# Designing a minibinder against a DUF427 domain

The target is a DUF427 domain-containing protein from Alphaproteobacteria.

Target sequence: MFVASLGDTVIAKSEDCLVIENNIYFPENDVKTEYLFQTETLTRCPWKGMATYFDIKTMENSVKDGAWSYLRPKSKAKRIKGHIAFWKDVVVKELPAN

Starting binder sequence: GPPPSRAEVEAELERALEELEAAVEDLPGAEEDLREDGAYPIKPRTPRVIRARRRLSRVLRRRAELARQ

Co-folded model of the target and the binder:
């Protein structure tokens, strides 16, 4: 199980995460998307495709471009479609499964 | 006409992403990576990239609007 937090606020929790290149990808349905706000930031990875980015804003904290998602991943990365990964001040911890 | 359905917006999103990938596929990568895993920024360096980014922004905005309904 993985939990993503910004300060004291849990923004995602899932037993169905994917681990790719030391990034934890949460299924979108397990993420509190009310805290995520699309930005104009875009990146490209040659084998995963193009990532779109979100600001994360909670009552207590905010992080610019703190999350990304590959909405149309390339063939070798198709599994990450519909998943969201976090970085910067977002803390991702692995916990024992229930 | 009527507003697009969620399925129509998702199809437009797929096409917008495909066009942006085609626009950047043969361009050299950025001089700097954004993340440690090697993802690099997509810069608006050609008219095709500029148009594809604008198209994607419009679709993403509509997708977000539908998610609030």
């Amino acid at each position: 199980m993985f939990v993503a937090s910004l300060g004291d606020t849990v923004i995602a929790k899932s037993e169905d995460c994917l681990v790719i290149e030391n990034n934890i990808y949460f299924p979108e349905n397990d993420v509190k998307t009310e805290y995520l706000f699309q930005t104009e930031t875009l990146t490209r990875c040659p084998w995963k495709g193009m990532a779109t980015y979100f600001d994360i804003k909670t009552m207590e904290n905010s992080v610019k471009d703190g999350a990304w998602s590959y909405l149309r991943p390339k063939s070798k990365a198709k599994r990450i479609k519909g998943h969201i990964a976090f970085w910067k001040d977002v803390v991702v911890k692995e916990l024992p499964a229930n | 006409g009527p507003p697009p359905s969620r399925a129509e917006v998702e199809a437009e999103l797929e096409r917008a992403l495909e066009e942006l990938e085609a626009a950047v596929e043969d361009l050299p990568g950025a001089e700097e990576d954004l993340r440690e895993d090697g993802a690099y920024p997509i810069k608006p360096r050609t008219p095709r990239v500029i148009r594809a980014r604008r198209r994607l922004s419009r679709v993403l905005r509509r997708r977000a609007e539908l998610a609030r309904q």

All structures and binding effects described here are computed predictions, not measurements.

## The binder's loop and flanking helices

The first design combines E21I, R35E and S57R. In the starting binder, Glu21 forms salt bridges with target Arg44 and Lys74, Arg35 lies among the target's Tyr53, Trp68, Tyr70 and Trp87, and Ser57 hydrogen-bonds to target Glu40. The design is predicted to bind much more weakly. No reliable complex emerges, so disrupted polar pairing is only a possible explanation.

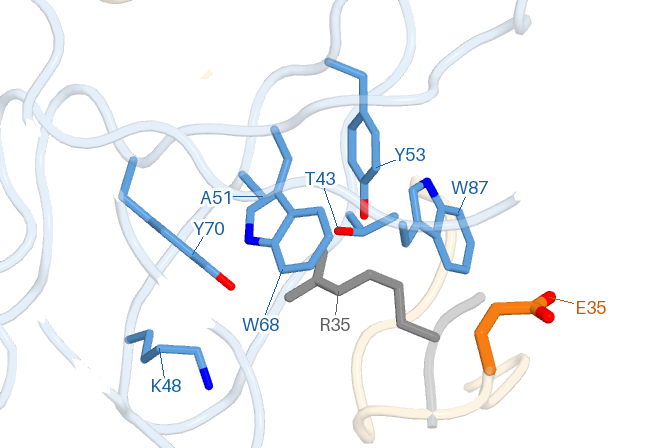
R35E, with the old side chain in gray, the new one in orange, and target residues including Lys48, Tyr53 and Trp87 in blue. Dashes in these pictures mark polar contacts in a single prediction; the text goes by what most predictions agree on, which may be fewer bonds.

E36P and I50Q replace two binder residues that make no lasting contact with the target. The result is a poorer predicted binder. Pro36 reaches target Trp87, but binder Leu34 leaves target Thr43 and Tyr53, suggesting that the rigid proline trades one loop contact for others.

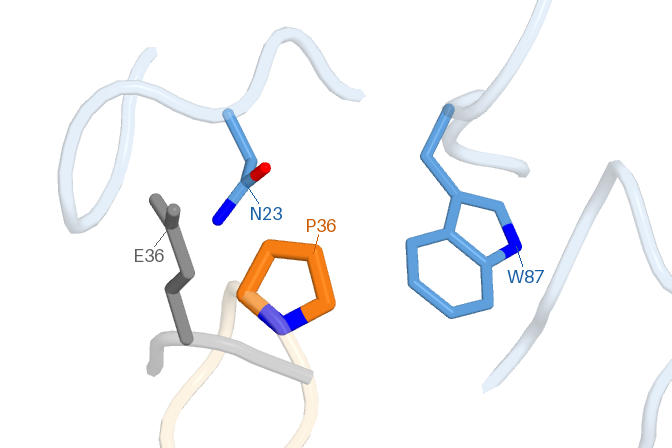
E36P beside target Asn23 and Trp87.

Next come V24T and L34P. Binder Val24 grazes target Arg44, while Leu34 rests against target Thr43, Tyr53 and Trp87. The pair is predicted to be harmful. Pro34 holds no contact, and neighboring Arg35 loses target Trp68 and Tyr70, perhaps because proline reshapes the loop.

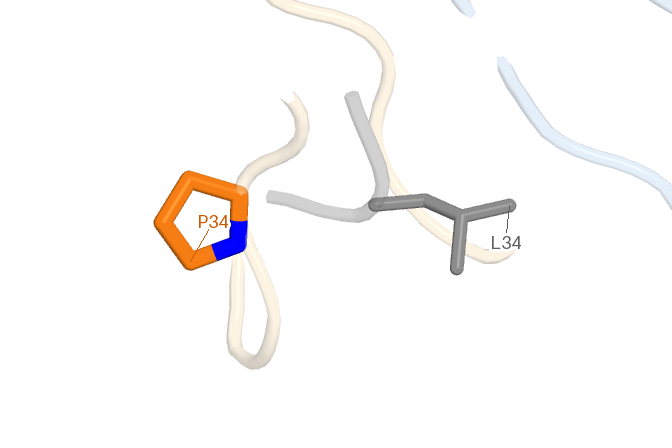
L34P, with the old binder laid onto the new pose and no target residue near enough to draw.

E14Y, R53K and L60S alter both helices, where binder Glu14 pairs with target Arg72, Arg53 bonds to the backbone of target Glu40, and Leu60 touches target Gln38. This design is expected to be a far weaker binder. Its placement is too uncertain to reveal which change matters.

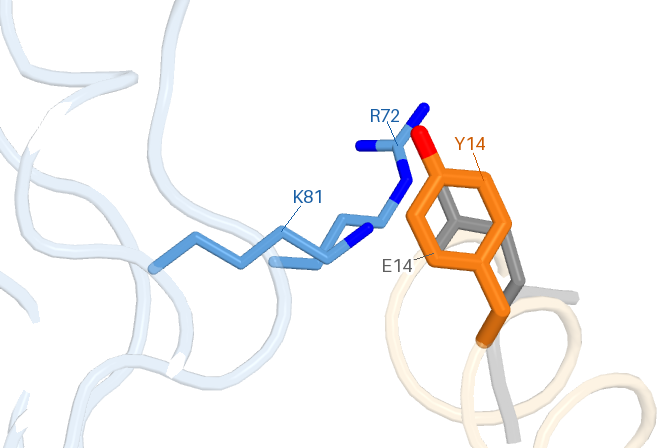
E14Y near target Arg72 and Lys81.

E21M and L34K replace the glutamate that pairs with target Arg44 and Lys74 and the leucine beside target Trp87. Predicted binding weakens. Met21 still touches target Met50 but cannot form salt bridges, and Lys34 finds no partner. The likely problem is that nothing makes up for these losses.

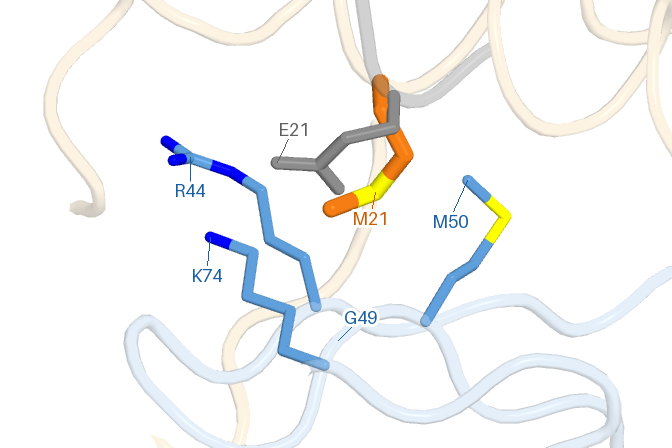
E21M with target Arg44, Met50 and Lys74.

## Around the target's Glu40 to Pro46 segment

L34K and I50Q return together with R53L. Binder Leu34 touches target Tyr53 and Trp87, Ile50 has no stable partner, and Arg53 meets target Leu42 and the Glu40 backbone. The design is predicted to bind more tightly and replaces the starting sequence as the parent.

Leu53 lies against target Glu40 and Leu42, while Lys34 and Gln50 stay unengaged. The whole binder shifts: its Leu20 reaches target Leu42, its Glu21 switches from target Arg44 to Arg72, and its Val24 backbone bonds to target Arg44. R53L plausibly drives this, since leucine suits a nonpolar neighbor and the other mutations appear in weaker designs, but it is not tested alone.

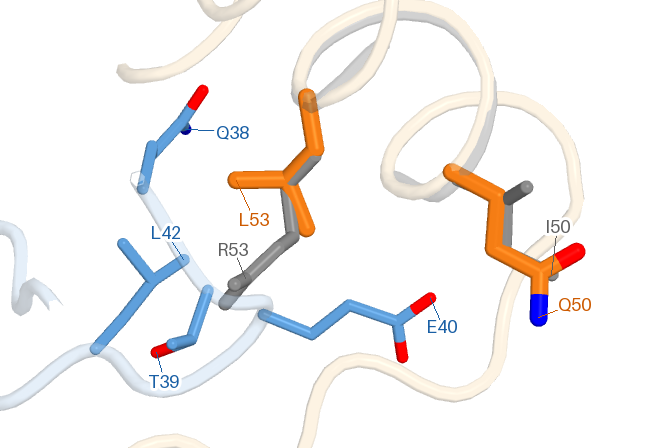
R53L and I50Q near target Gln38, Glu40 and Leu42, with the old binder laid onto the new pose.

On this parent, E36P and A39S accompany the reversion L53R. Binder Glu36 is free, Ala39 skims target Thr43 through Cys45, and Leu53 covers target Glu40 and Leu42. The combination is predicted to be harmful. Ser39 gains a hydrogen bond to target Thr43, yet binder Leu20 leaves target Leu42 and some starting contacts return, suggesting a partial slide back.

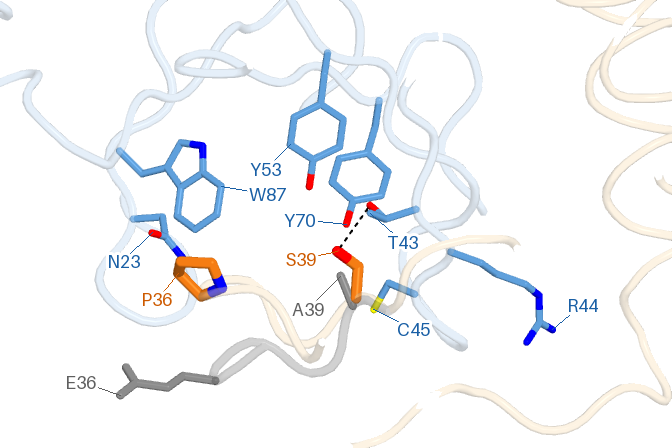
A39S and E36P with target Thr43, Arg44, Cys45 and Trp87.

V24R, E25Q and P41R change a valine whose backbone bonds to target Arg44, a glutamate near that arginine, and a proline brushing target Leu42. Predicted binding falls sharply, and no dependable complex forms. Added positive charge may repel target Arg44.

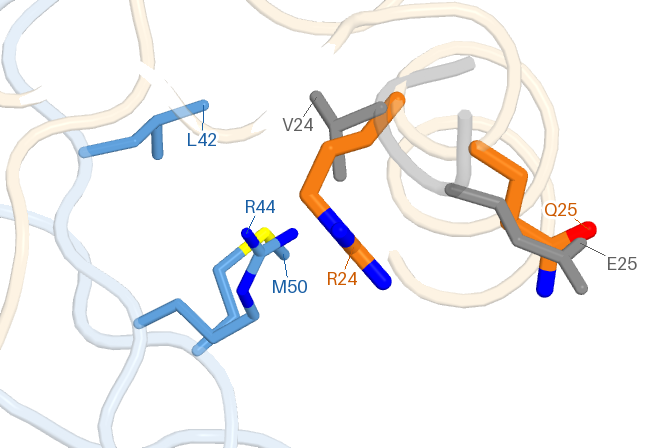
V24R and E25Q near target Leu42, Arg44 and Met50.

G38W, A39N and P44Y enlarge three loop residues that lightly touch the target between Glu40 and Pro46. This is a much poorer predicted binder. Asn39 meets target Cys45, but the new aromatic rings find little to hold, and binder Arg35 loses target Trp87. The loop's shape may depend on the original glycine or proline.

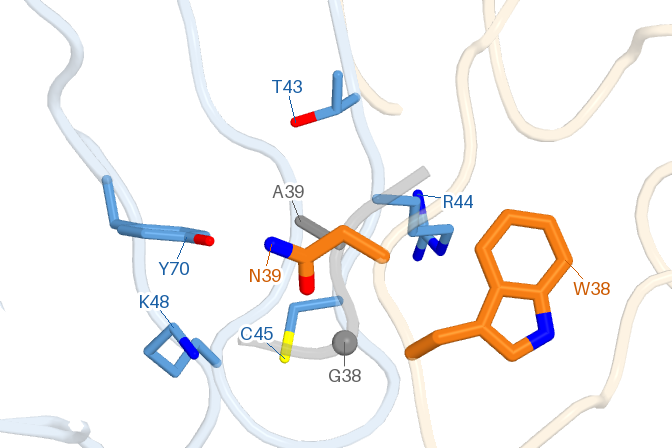
A39N and G38W beside target Thr43, Arg44 and Cys45.

L17V shortens a side chain lying on target Leu71 and Arg72, while A39F and P41S change residues loosely adjoining target Thr43. The design is predicted to bind more weakly. Val17 keeps both partners and Phe39 touches target Cys45, but binder Val24 loses its bond to target Arg44. Bulk at position 39 may displace the loop.

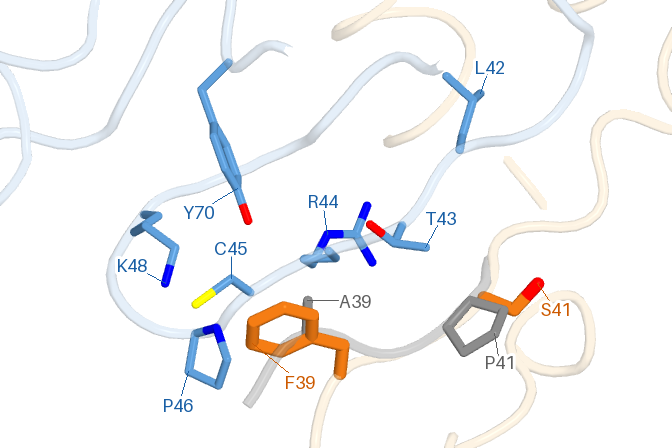
A39F and P41S along target Leu42 through Pro46.

E21A trims the glutamate contacting target Met50 and Arg72, and Y40F removes the hydroxyl from a tyrosine resting on target Arg44. A weaker binder is expected. Phe40 keeps the backbone bond to that arginine, but binder positions 18 and 21 both lose their salt bridges to target Arg72, a likely cost.

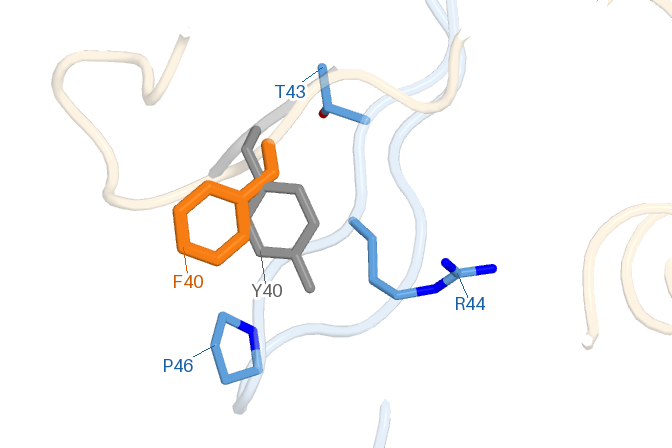
Y40F with target Thr43, Arg44 and Pro46.

## The helices at target Gln38, Leu71 and Arg72

Y40L, L60E and R61K follow. Binder Tyr40 adjoins target Arg44, Leu60 sits against target Gln38, Phe54 and Leu71, and Arg61 bonds to the backbone of target Leu36. The mutations are predicted to be very harmful. Leu40 retains the backbone pairing, but Glu60 hardly engages and Lys61 lets go. A carboxylate probably suits the nonpolar patch poorly.

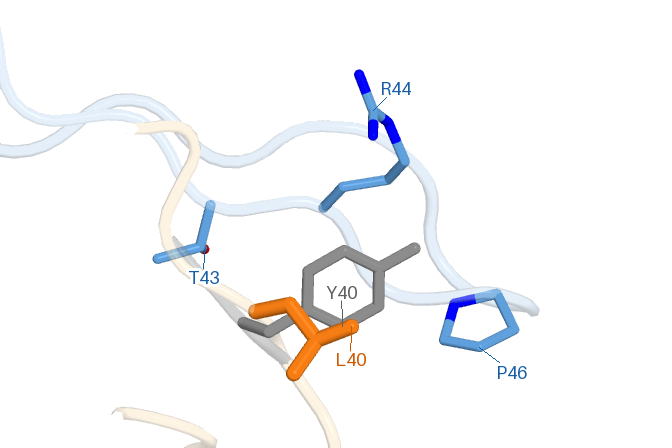
Y40L beside target Thr43, Arg44 and Pro46.

L17Y, R35S and D37S replace residues touching, respectively, target Leu71 and Arg72, Trp87, and Glu21 and Asn23. The design is predicted to bind far more weakly. Tyr17 keeps the leucine's partners, whereas both serines merely brush target Pro46. They may be too short to anchor the loop.

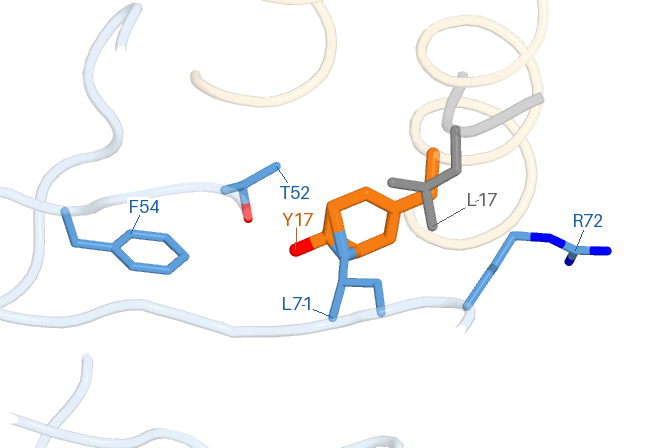
L17Y among target Thr52, Phe54, Leu71 and Arg72.

E18M, L20K and S57P change a glutamate paired with target Arg72, a leucine on target Leu42 and Met50, and a serine whose backbone bonds to target Gln38. Expected binding is much weaker, with no trustworthy arrangement to inspect. A lost salt bridge, a buried lysine and a helix-breaking proline could each contribute.

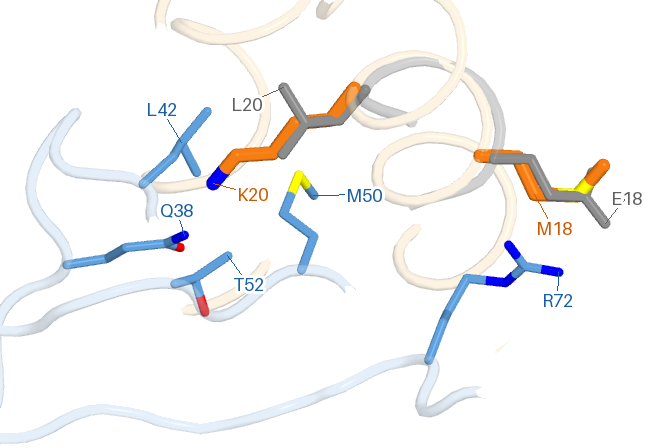
L20K and E18M near target Leu42, Met50 and Arg72.

G29D and S57D put aspartates at a glycine grazing target Arg44 and at the serine bonded to target Gln38. This is a better predicted binder, and it becomes the parent. Asp29 forms a salt bridge with target Arg44, while Asp57 keeps the backbone bond and adds packing against target Gln38. Giving the arginine an acidic partner is a plausible benefit, though either mutation could be responsible.

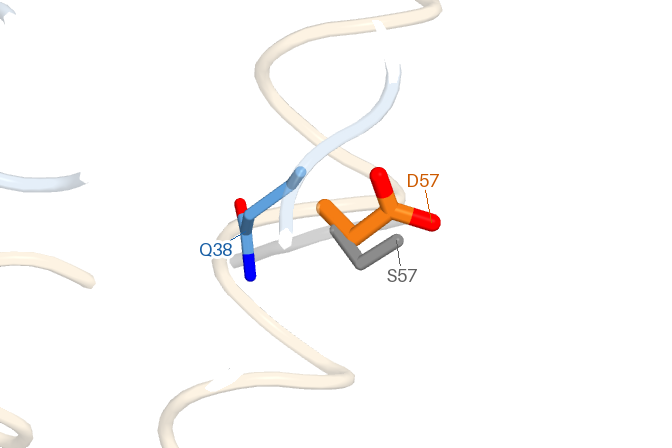
S57D next to target Gln38.

## The target's aromatic patch and arginines

E21L, A39R and P41K are made on the new parent, whose Glu21 pairs with target Arg72, Ala39 touches target Cys45, and Pro41 skims target Leu42. The set is predicted to be strongly harmful. Arg39 reaches target Tyr53 and Trp68, but target Arg72 loses its salt bridges to binder positions 14 and 21. Those losses, with extra positive charge near target Arg44, probably outweigh the gains.

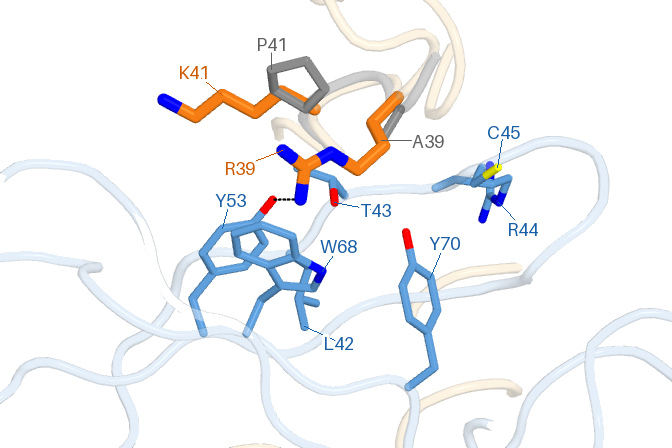
A39R and P41K with target Leu42 through Cys45, Tyr53 and Trp68.

R35M replaces an arginine that hydrogen-bonds to target Tyr53 and lies on Trp68 and Trp87, while E36P changes its unengaged neighbor. The design is expected to be a weaker binder. Met35 contacts target Thr43 and Tyr53, and Pro36 takes over the tryptophans. Nonpolar packing apparently fails to replace arginine's hydrogen bond and possible cation–π attraction.

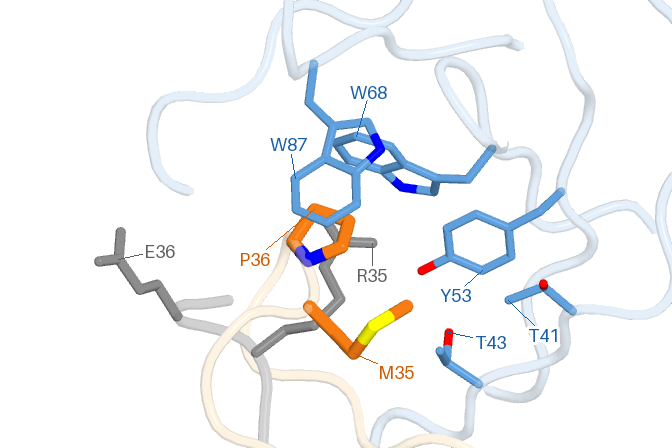
R35M and E36P against target Thr43, Tyr53, Trp68 and Trp87.

R35H changes the same arginine on the aromatic patch, and L56I alters a leucine touching target Gln38 and Leu71. Binding is predicted to weaken. His35 preserves the hydrogen bond and aromatic contacts, whereas Ile56 scarcely reaches its partners. Isoleucine's different branching or histidine's lesser charge could explain this.

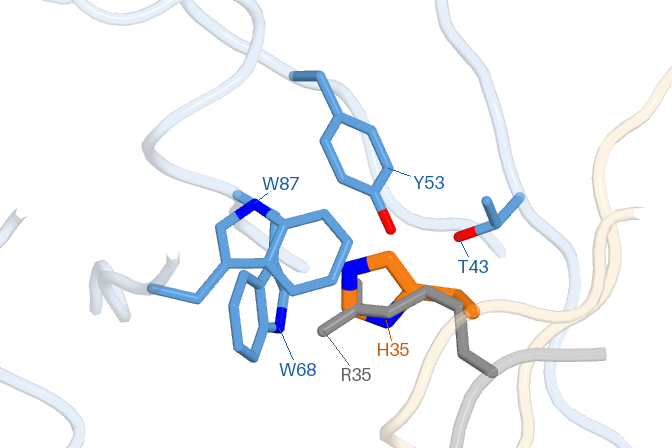
R35H among target Thr43, Tyr53, Trp68 and Trp87.

E14D shortens a glutamate paired with target Arg72, and L27S replaces a leucine whose backbone bonds to target Arg44. The result is a far poorer predicted binder. Asp14 falls short of a salt bridge, and target Arg44 loses its bonds to binder positions 24, 27 and 29. Reach seems to matter at position 14, and Leu27 may hold the loop in shape.

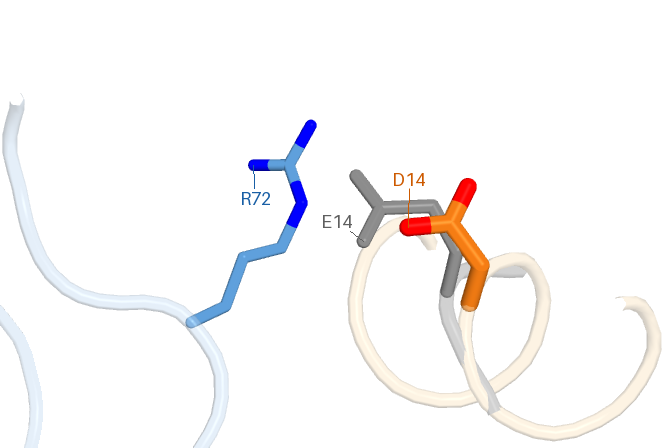
E14D facing target Arg72.

## What this target wants from a binder

The best design carries G29D, L34K, I50Q, R53L and S57D. Its interface is modelled with confidence, and it is predicted to bind much more tightly than the starting binder.

Final sequence: GPPPSRAEVEAELERALEELEAAVEDLPDAEEDKREDGAYPIKPRTPRVQRALRRLDRVLRRRAELARQ

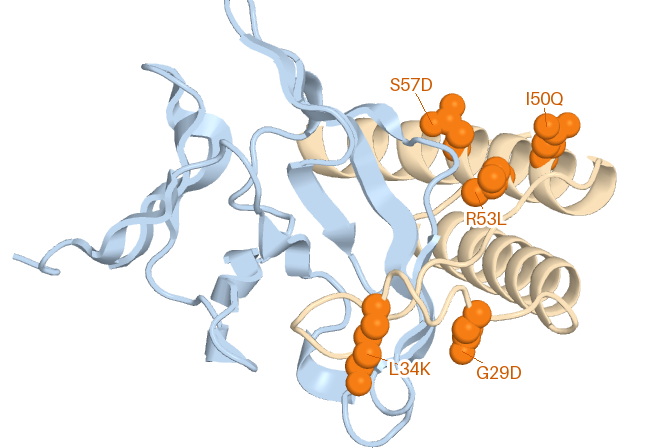
The final complex, with the target pale blue, the binder pale orange and the mutated side chains as orange spheres.

The predictions favor acidic partners for two target arginines. Glutamates at binder positions 14, 18 and 21 surround target Arg72, while binder Asp29 and the backbones of Val24 and Leu27 hold target Arg44. Binder leucines at 17, 20, 53, 56 and 60 cover the target's Leu42, Met50, Phe54 and Leu71, with binder Asp57 against target Gln38.

In the binder's loop, they favor backbone pairing of Tyr40 and Ile42 with target Arg44 and Leu42, a small alanine at 39, and arginine at 35 against the target's aromatic patch.

Because mutations come in groups, the cautions are inferences. The predictions argue against shortening or neutralizing the glutamates facing target Arg72, adding positive charge near target Arg44, placing charges at binder positions 20 or 60, enlarging binder residues 38 and 39, and introducing prolines at 34, 36 or 57.